User: A tryptophan stands out in a loop at the edge of this site, beside a patch of leucines. The target is the ATP-binding protein of an ABC transporter from Negativicutes.

Target: MITTKNLSFAYPGKSPVFRNLSLTFKNEFNVIIGPNAAGKSTFLKCLFHLLSPSGRFFYGNRDITNITLKERIALMAYLPQEEISSLNLTVFETVLLGRLPYLNWHITKEDASCVMKILETLHISHLAQTSFSSLSGGQQKLVSIAQTLVRKPKVLLMDEPTNSLDLQKQLELCEIIKEITRHHHIGFIVVLHDLNLAARFGDRVFVFDGNGGIYNQGSPEEVFTENLLKDVYGVHAEIRQDQTGIPVIIPHMSVRTLHEHIPV

Starting binder: DDDDDDDEADEFLEDFKKRQKKLIKLLEAIEKEMEKNGSEDMLDILKEVVEELKDDGEPDIVEEFGLDNEAGIRNFAKSISRILGI

Predicted complex (target, then binder):
């Protein structure tokens, strides 16, 4: 599990993006939510050491604040929000590149087997010989996820991986993440935009407040309240439960009334 | 005994191995250039690799992996950078 102690970050010459974040992410489906520009993407980049925050990081009891790049990419993988839509590689070759840190400039049978097993887990093994560029955006996202998984990281950081996916693919991706967390002891830290996906699939939800802190954290049932939607998202919403007790967020309207906006 | 299926599978595997060898050559050239320059700017590294492959008479590798244009080079460099965490 990843733990932060007093994590703070600011871009040069700017006010802090977040301050003194002390958070624990277990080996489960961890979801980060919050308004746009709340520092969610910046936080993931800090965890992956693409940005240099103050504070400390731990994996279990191990201090990982200053580990080498090689040690970090063996421990963690990062899937940024930006997509790569054009590679002149097959799906198999694209995923195989994910083992680049372990390739001793020789592709082994074990490397190929790892790739095929991941493709099977993601239900895309039939695409192995297909050109990456010919895939839909959703299929390309799954291949990119396969590429991060194939080196078997302990923690996977994902920045809005459901972005630009249709509903079916969003559900399938979240189901795959849950399946992997149950069977492989991999911790996921995922920024999601869709609150109902976070509520249905997140094991633990972390709510960035937009002011450099955490509004609340916990299970979806503990976190998703009408006050959360009002205070953090500026939305009046109803929270219901489905037949299995999972929160369902039904947004109604902005807290800013329409009579202030449009004289018709 | 299903000889037709075995022949098709063997031919597929052989073609796959040929492309795979070309990919390995590309990755070896990238590693060599990274060691030579010590740079973590993968776009610059890949541009040098493409020039070296063309000069060494290996333009088919450049074409095969779509590195004969700037967008292809940029996208491949992004992919490698993400994997290596740079």

What can be said about edits to this binder?

Model: Every structure and binding effect here is a computational prediction, not a measurement. Each design is compared with its parent, the best binder so far.

User: Good or bad for binding: Leu27Asn, in the binder's first helix?

Model: Very bad, by prediction. Leu27 rests against the target's Leu97 and Leu100, and with asparagine the binder finds no reliable placement. A polar amide probably suits this greasy patch poorly.

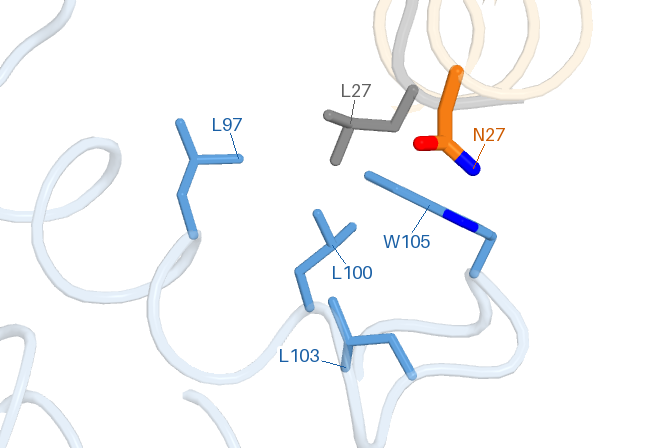
Leu27Asn near target Leu97 and Leu100, with the old side chain gray, the new one orange and target residues blue. Each close-up shows one of several predicted models, with close polar atoms joined by dashes; the description keeps to bonds found in a majority of the models.

User: Were the binder to carry Leu27Pro, how would it fare?

Model: Likely far worse than the parent. Again the model cannot place it with confidence. Proline lacks leucine's reach and may also disrupt the helix.

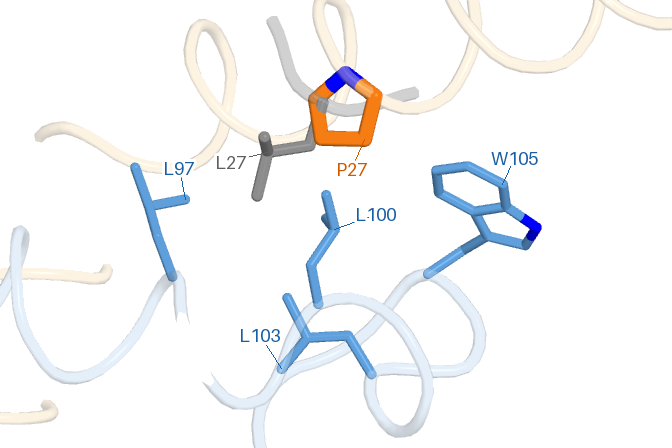
Leu27Pro near target Leu97 and Leu100.

User: Glu31Ser, a turn further along, would impair recognition. True?

Model: True, as predicted. Glu31 lies against the target's Trp105 and hydrogen-bonds to it, while serine, probably too short, makes no lasting contact. Binder Ile80 also loses target Leu97.

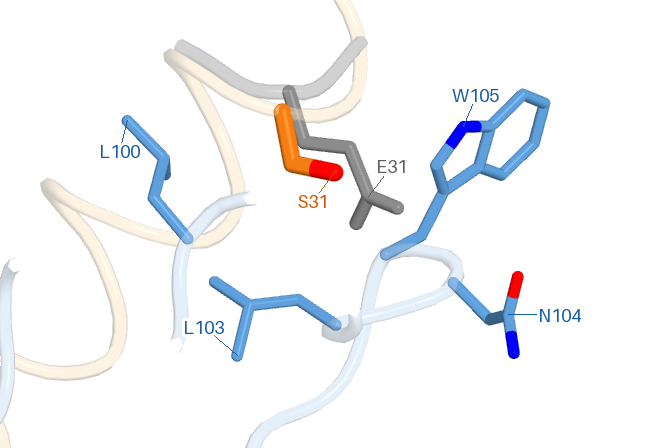
Glu31Ser near target Trp105, with the old binder laid onto the new pose.

User: Does combining Leu27Ile and Glu31Phe improve binding?

Model: No, predicted binding declines. Ile27 keeps the target's Leu100 but loses Leu97. Phe31 meets Leu100 and Trp105, without the hydrogen bond. Further off, binder Lys78 loses its salt bridge to target Glu82. This design cannot separate the two edits.

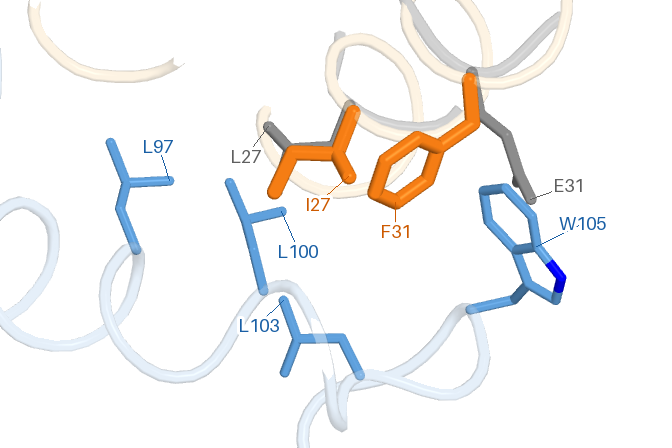
Leu27Ile and Glu31Phe with target Leu97, Leu100 and Trp105.

User: Is Ile24Glu, also in the first helix, good or bad?

Model: Good, in the model. Ile24 touches only the target's Ile107. Glutamate keeps that contact, adds His106 and hydrogen-bonds to the Ile107 backbone. It plausibly suits this loop by offering both a carbon stem and a polar tip. This design becomes the parent.

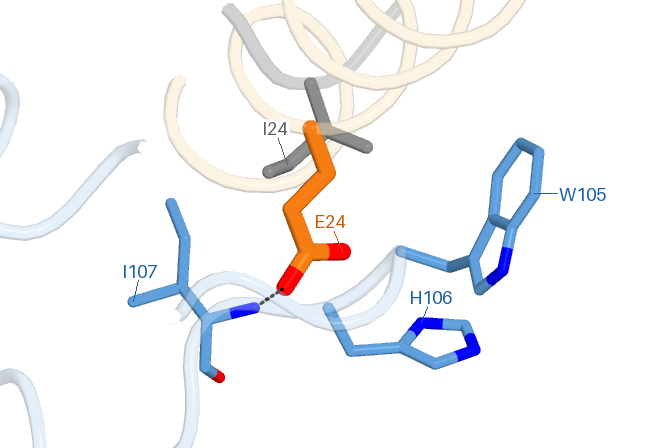
Ile24Glu beside target His106 and Ile107.

User: How would Ala71Glu, in the fourth helix, fare?

Model: Likely on par with the parent. Neither residue has a stable contact with the target, so the edit is left behind.

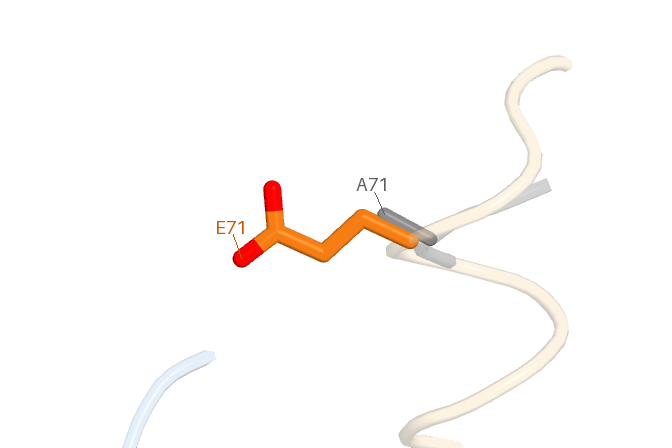
Ala71Glu, with no target residue near enough to draw.

User: Arg19Phe with Glu24Tyr would impair recognition. True?

Model: True, and the predicted loss is large. In the first helix, Arg19 forms a salt bridge with the target's Glu93 and a hydrogen bond to the Asn88 backbone. Phenylalanine touches Leu89 and Glu93 but can make neither bond. Tyr24 meets Asn104 and Ile107 without the backbone bond. The lost polar links may explain the decline, though neither edit can be singled out.

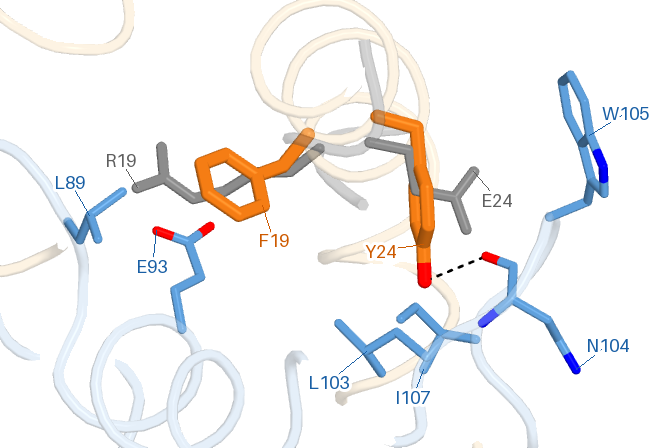
Arg19Phe and Glu24Tyr near target Glu93 and Ile107, with the old binder laid onto the new pose.

User: Do Lys78His and Ser79Asp, in the fourth helix, improve on the parent?

Model: No, computed binding falls sharply. His78 gives up lysine's salt bridge to the target's Glu82 and its contact with Ile84, and only grazes Ser85. Asp79 keeps serine's contact with Leu87 and adds hydrogen bonds to Ser85. The broken ion pair could be responsible, as could an acid placed among leucines.

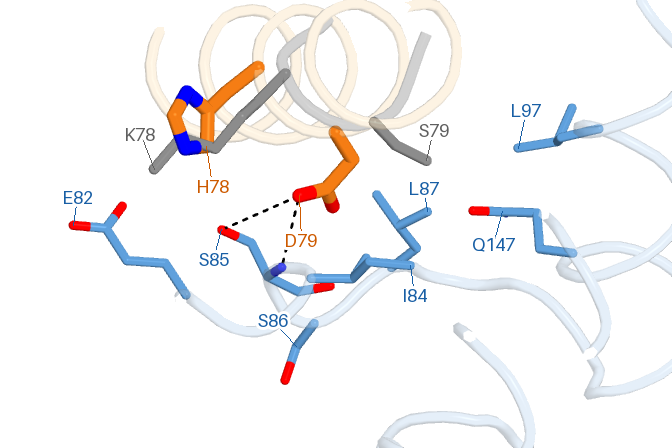
Lys78His and Ser79Asp with target Glu82, Ile84, Ser85 and Leu87.

User: Good or bad: Glu31Gln?

Model: Neither, by prediction. In this parent, Glu31 only brushes the target's Leu103 and Trp105, and glutamine brushes Leu103. The charge seems dispensable here. The parent stays.

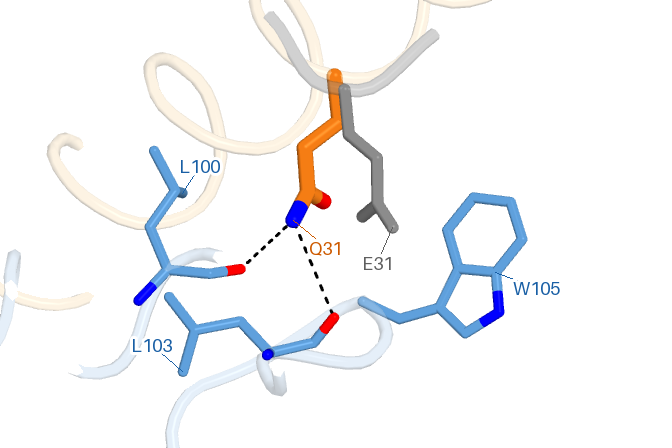
Glu31Gln near target Leu103 and Trp105.

User: Were the binder to carry Glu24Tyr alone, how would it do?

Model: Likely worse than the parent. Tyrosine keeps the target's His106 and Ile107, including the backbone bond, and adds Trp105, so local contacts don't explain the decline. Binder Leu23 loses target Glu93 and binder Leu84 loses Leu100, suggesting that the bulky ring shifts the fit.

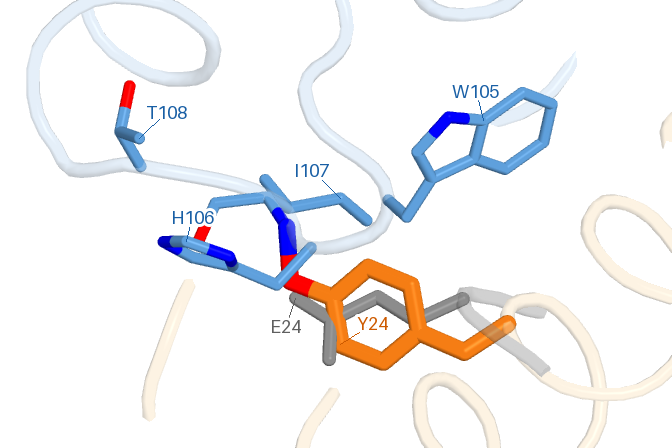
Glu24Tyr with target Trp105, His106 and Ile107.

User: Glu64Val, in the third helix, together with Ser79Met would impair recognition. True?

Model: Not true; recognition is predicted to improve. Position 64 only skims the target's Asn88 either way. Met79 trades serine's contact with Leu87 for Leu89, Leu97 and Gln147. A flexible, nonpolar chain reaching into the leucine patch is a plausible cause, but the edits are not separated. Both pass into the new parent.

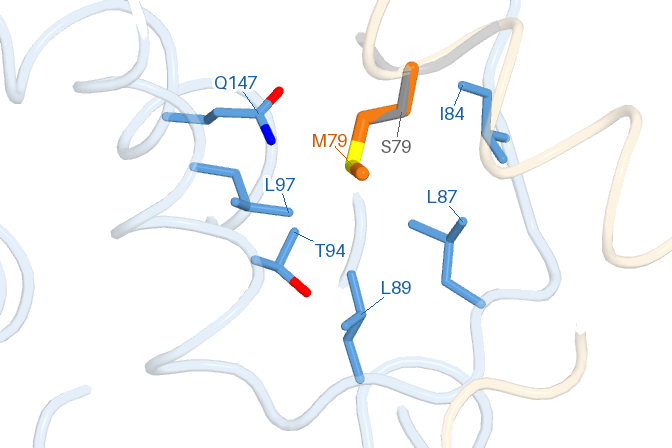
Ser79Met among target Leu87, Leu89, Leu97 and Gln147.

User: Does Leu23Asn, in the first helix, improve binding?

Model: No, predicted binding drops steeply. Leu23 lies against the target's Glu93, and asparagine hydrogen-bonds to it instead. Meanwhile binder Arg19, Leu27 and Met79 lose their links to target Asn88, Leu97 and Leu89, respectively. Leucine's nonpolar bulk may help seat the surrounding interface.

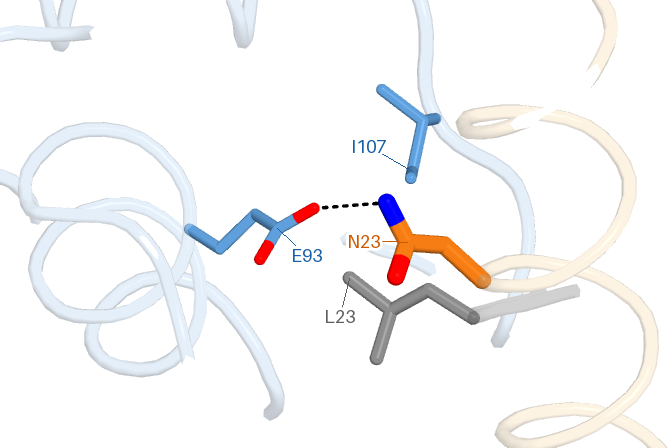
Leu23Asn near target Glu93 and Ile107.

User: Good or bad: Glu28Gln, in the same helix?

Model: Neither, in the model. Glu28 hardly reaches the target's Trp105, while glutamine hydrogen-bonds to its backbone. At this edge, the bond may merely replace one with water. The edit is not kept.

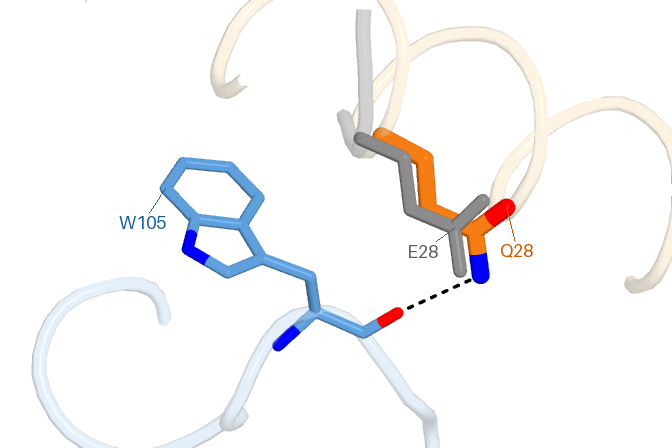
Glu28Gln beside target Trp105.

User: How would Glu28Gln fare with Phe76Met, in the fourth helix?

Model: Likely level with the parent. Gln28 now rests on the target's Trp105 and hydrogen-bonds to His106. Met76 keeps phenylalanine's contact with Leu89 but loses Leu97. Another sizeable nonpolar residue seems tolerable, at least in this pairing. The parent is unchanged.

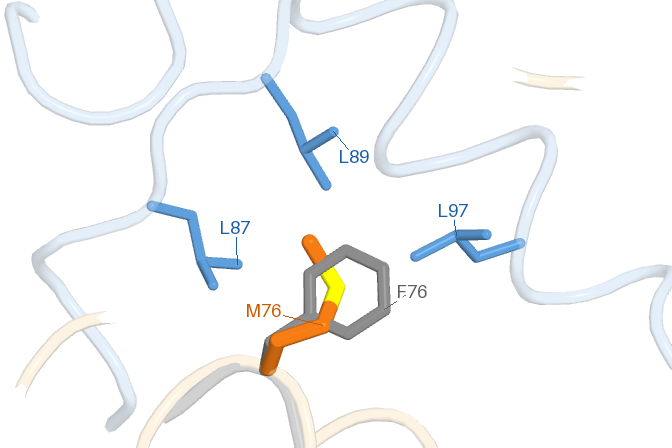
Phe76Met near target Leu87, Leu89 and Leu97.

User: Ile83Lys, late in the fourth helix, would impair recognition. True?

Model: True, and severely, by prediction. Ile83 nestles among the target's Leu97, Gly98, Pro101 and Gln147. Lysine touches Leu100 and hydrogen-bonds to Gln147 but leaves the rest. A charge probably suits this largely nonpolar hollow poorly, especially with target Arg151 nearby.

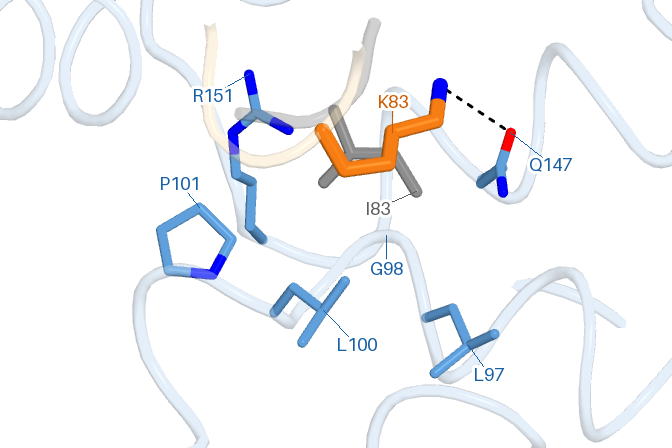
Ile83Lys with target Leu97, Gly98, Pro101, Gln147 and Arg151.

User: Compared with the parent, does Glu31Phe with Asn75Ala improve binding?

Model: No, predicted binding is on a par. Phe31 keeps the target's Trp105 and adds Leu100. In the fourth helix, Ala75 touches Ser86 but loses asparagine's contact with Ile84 and bond to the Ser86 backbone. The effects may both be small, or may cancel. Neither edit is kept.

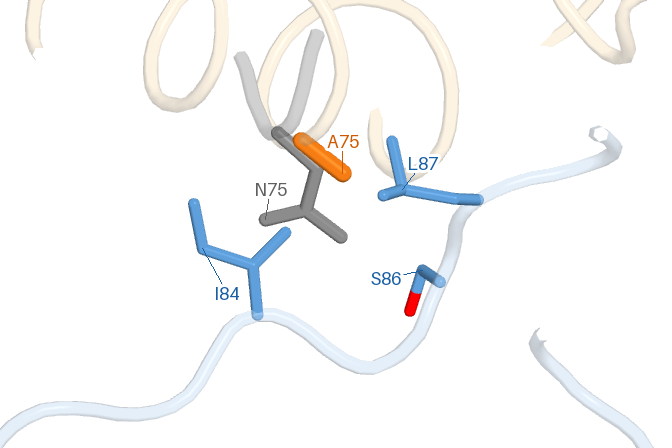
Asn75Ala near target Ile84, Ser86 and Leu87.

User: Which design comes out best?

Model: The one carrying Ile24Glu, Glu64Val and Ser79Met. It is predicted to bind far better than the starting binder, with a confidently modelled interface.

Final binder: DDDDDDDEADEFLEDFKKRQKKLEKLLEAIEKEMEKNGSEDMLDILKEVVEELKDDGEPDIVEVFGLDNEAGIRNFAKMISRILGI

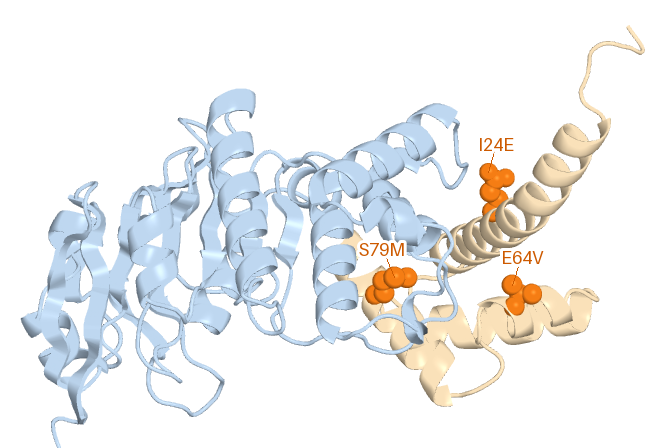
The whole final complex, with the target pale blue, the binder pale orange and side chains that differ from the start as orange spheres.

User: What does this target want from a binder?

Model: The predictions favor a nonpolar core over the target's Leu89, Leu97, Leu100 and Pro101. That means leucine at binder position 27, isoleucine at 83, a sizeable nonpolar residue at 76 and probably methionine at 79, whose gain comes paired with Val64. Binder Leu23 is favored against target Glu93.

Around the core, they favor binder Glu24 at the target's Ile107 backbone. Binder Arg19 and Lys78, opposite target Glu93 and Glu82, look worth keeping, though each is only replaced alongside another edit. Binder positions 28 and 71 tolerate the edits tried, and 31 accepts glutamine and perhaps phenylalanine.

The predictions argue against asparagine at binder positions 23 or 27, proline at 27, lysine at 83, tyrosine in place of Glu24 and serine at 31. Above all, they discourage giving up nonpolar packing in the core, even for a new hydrogen bond.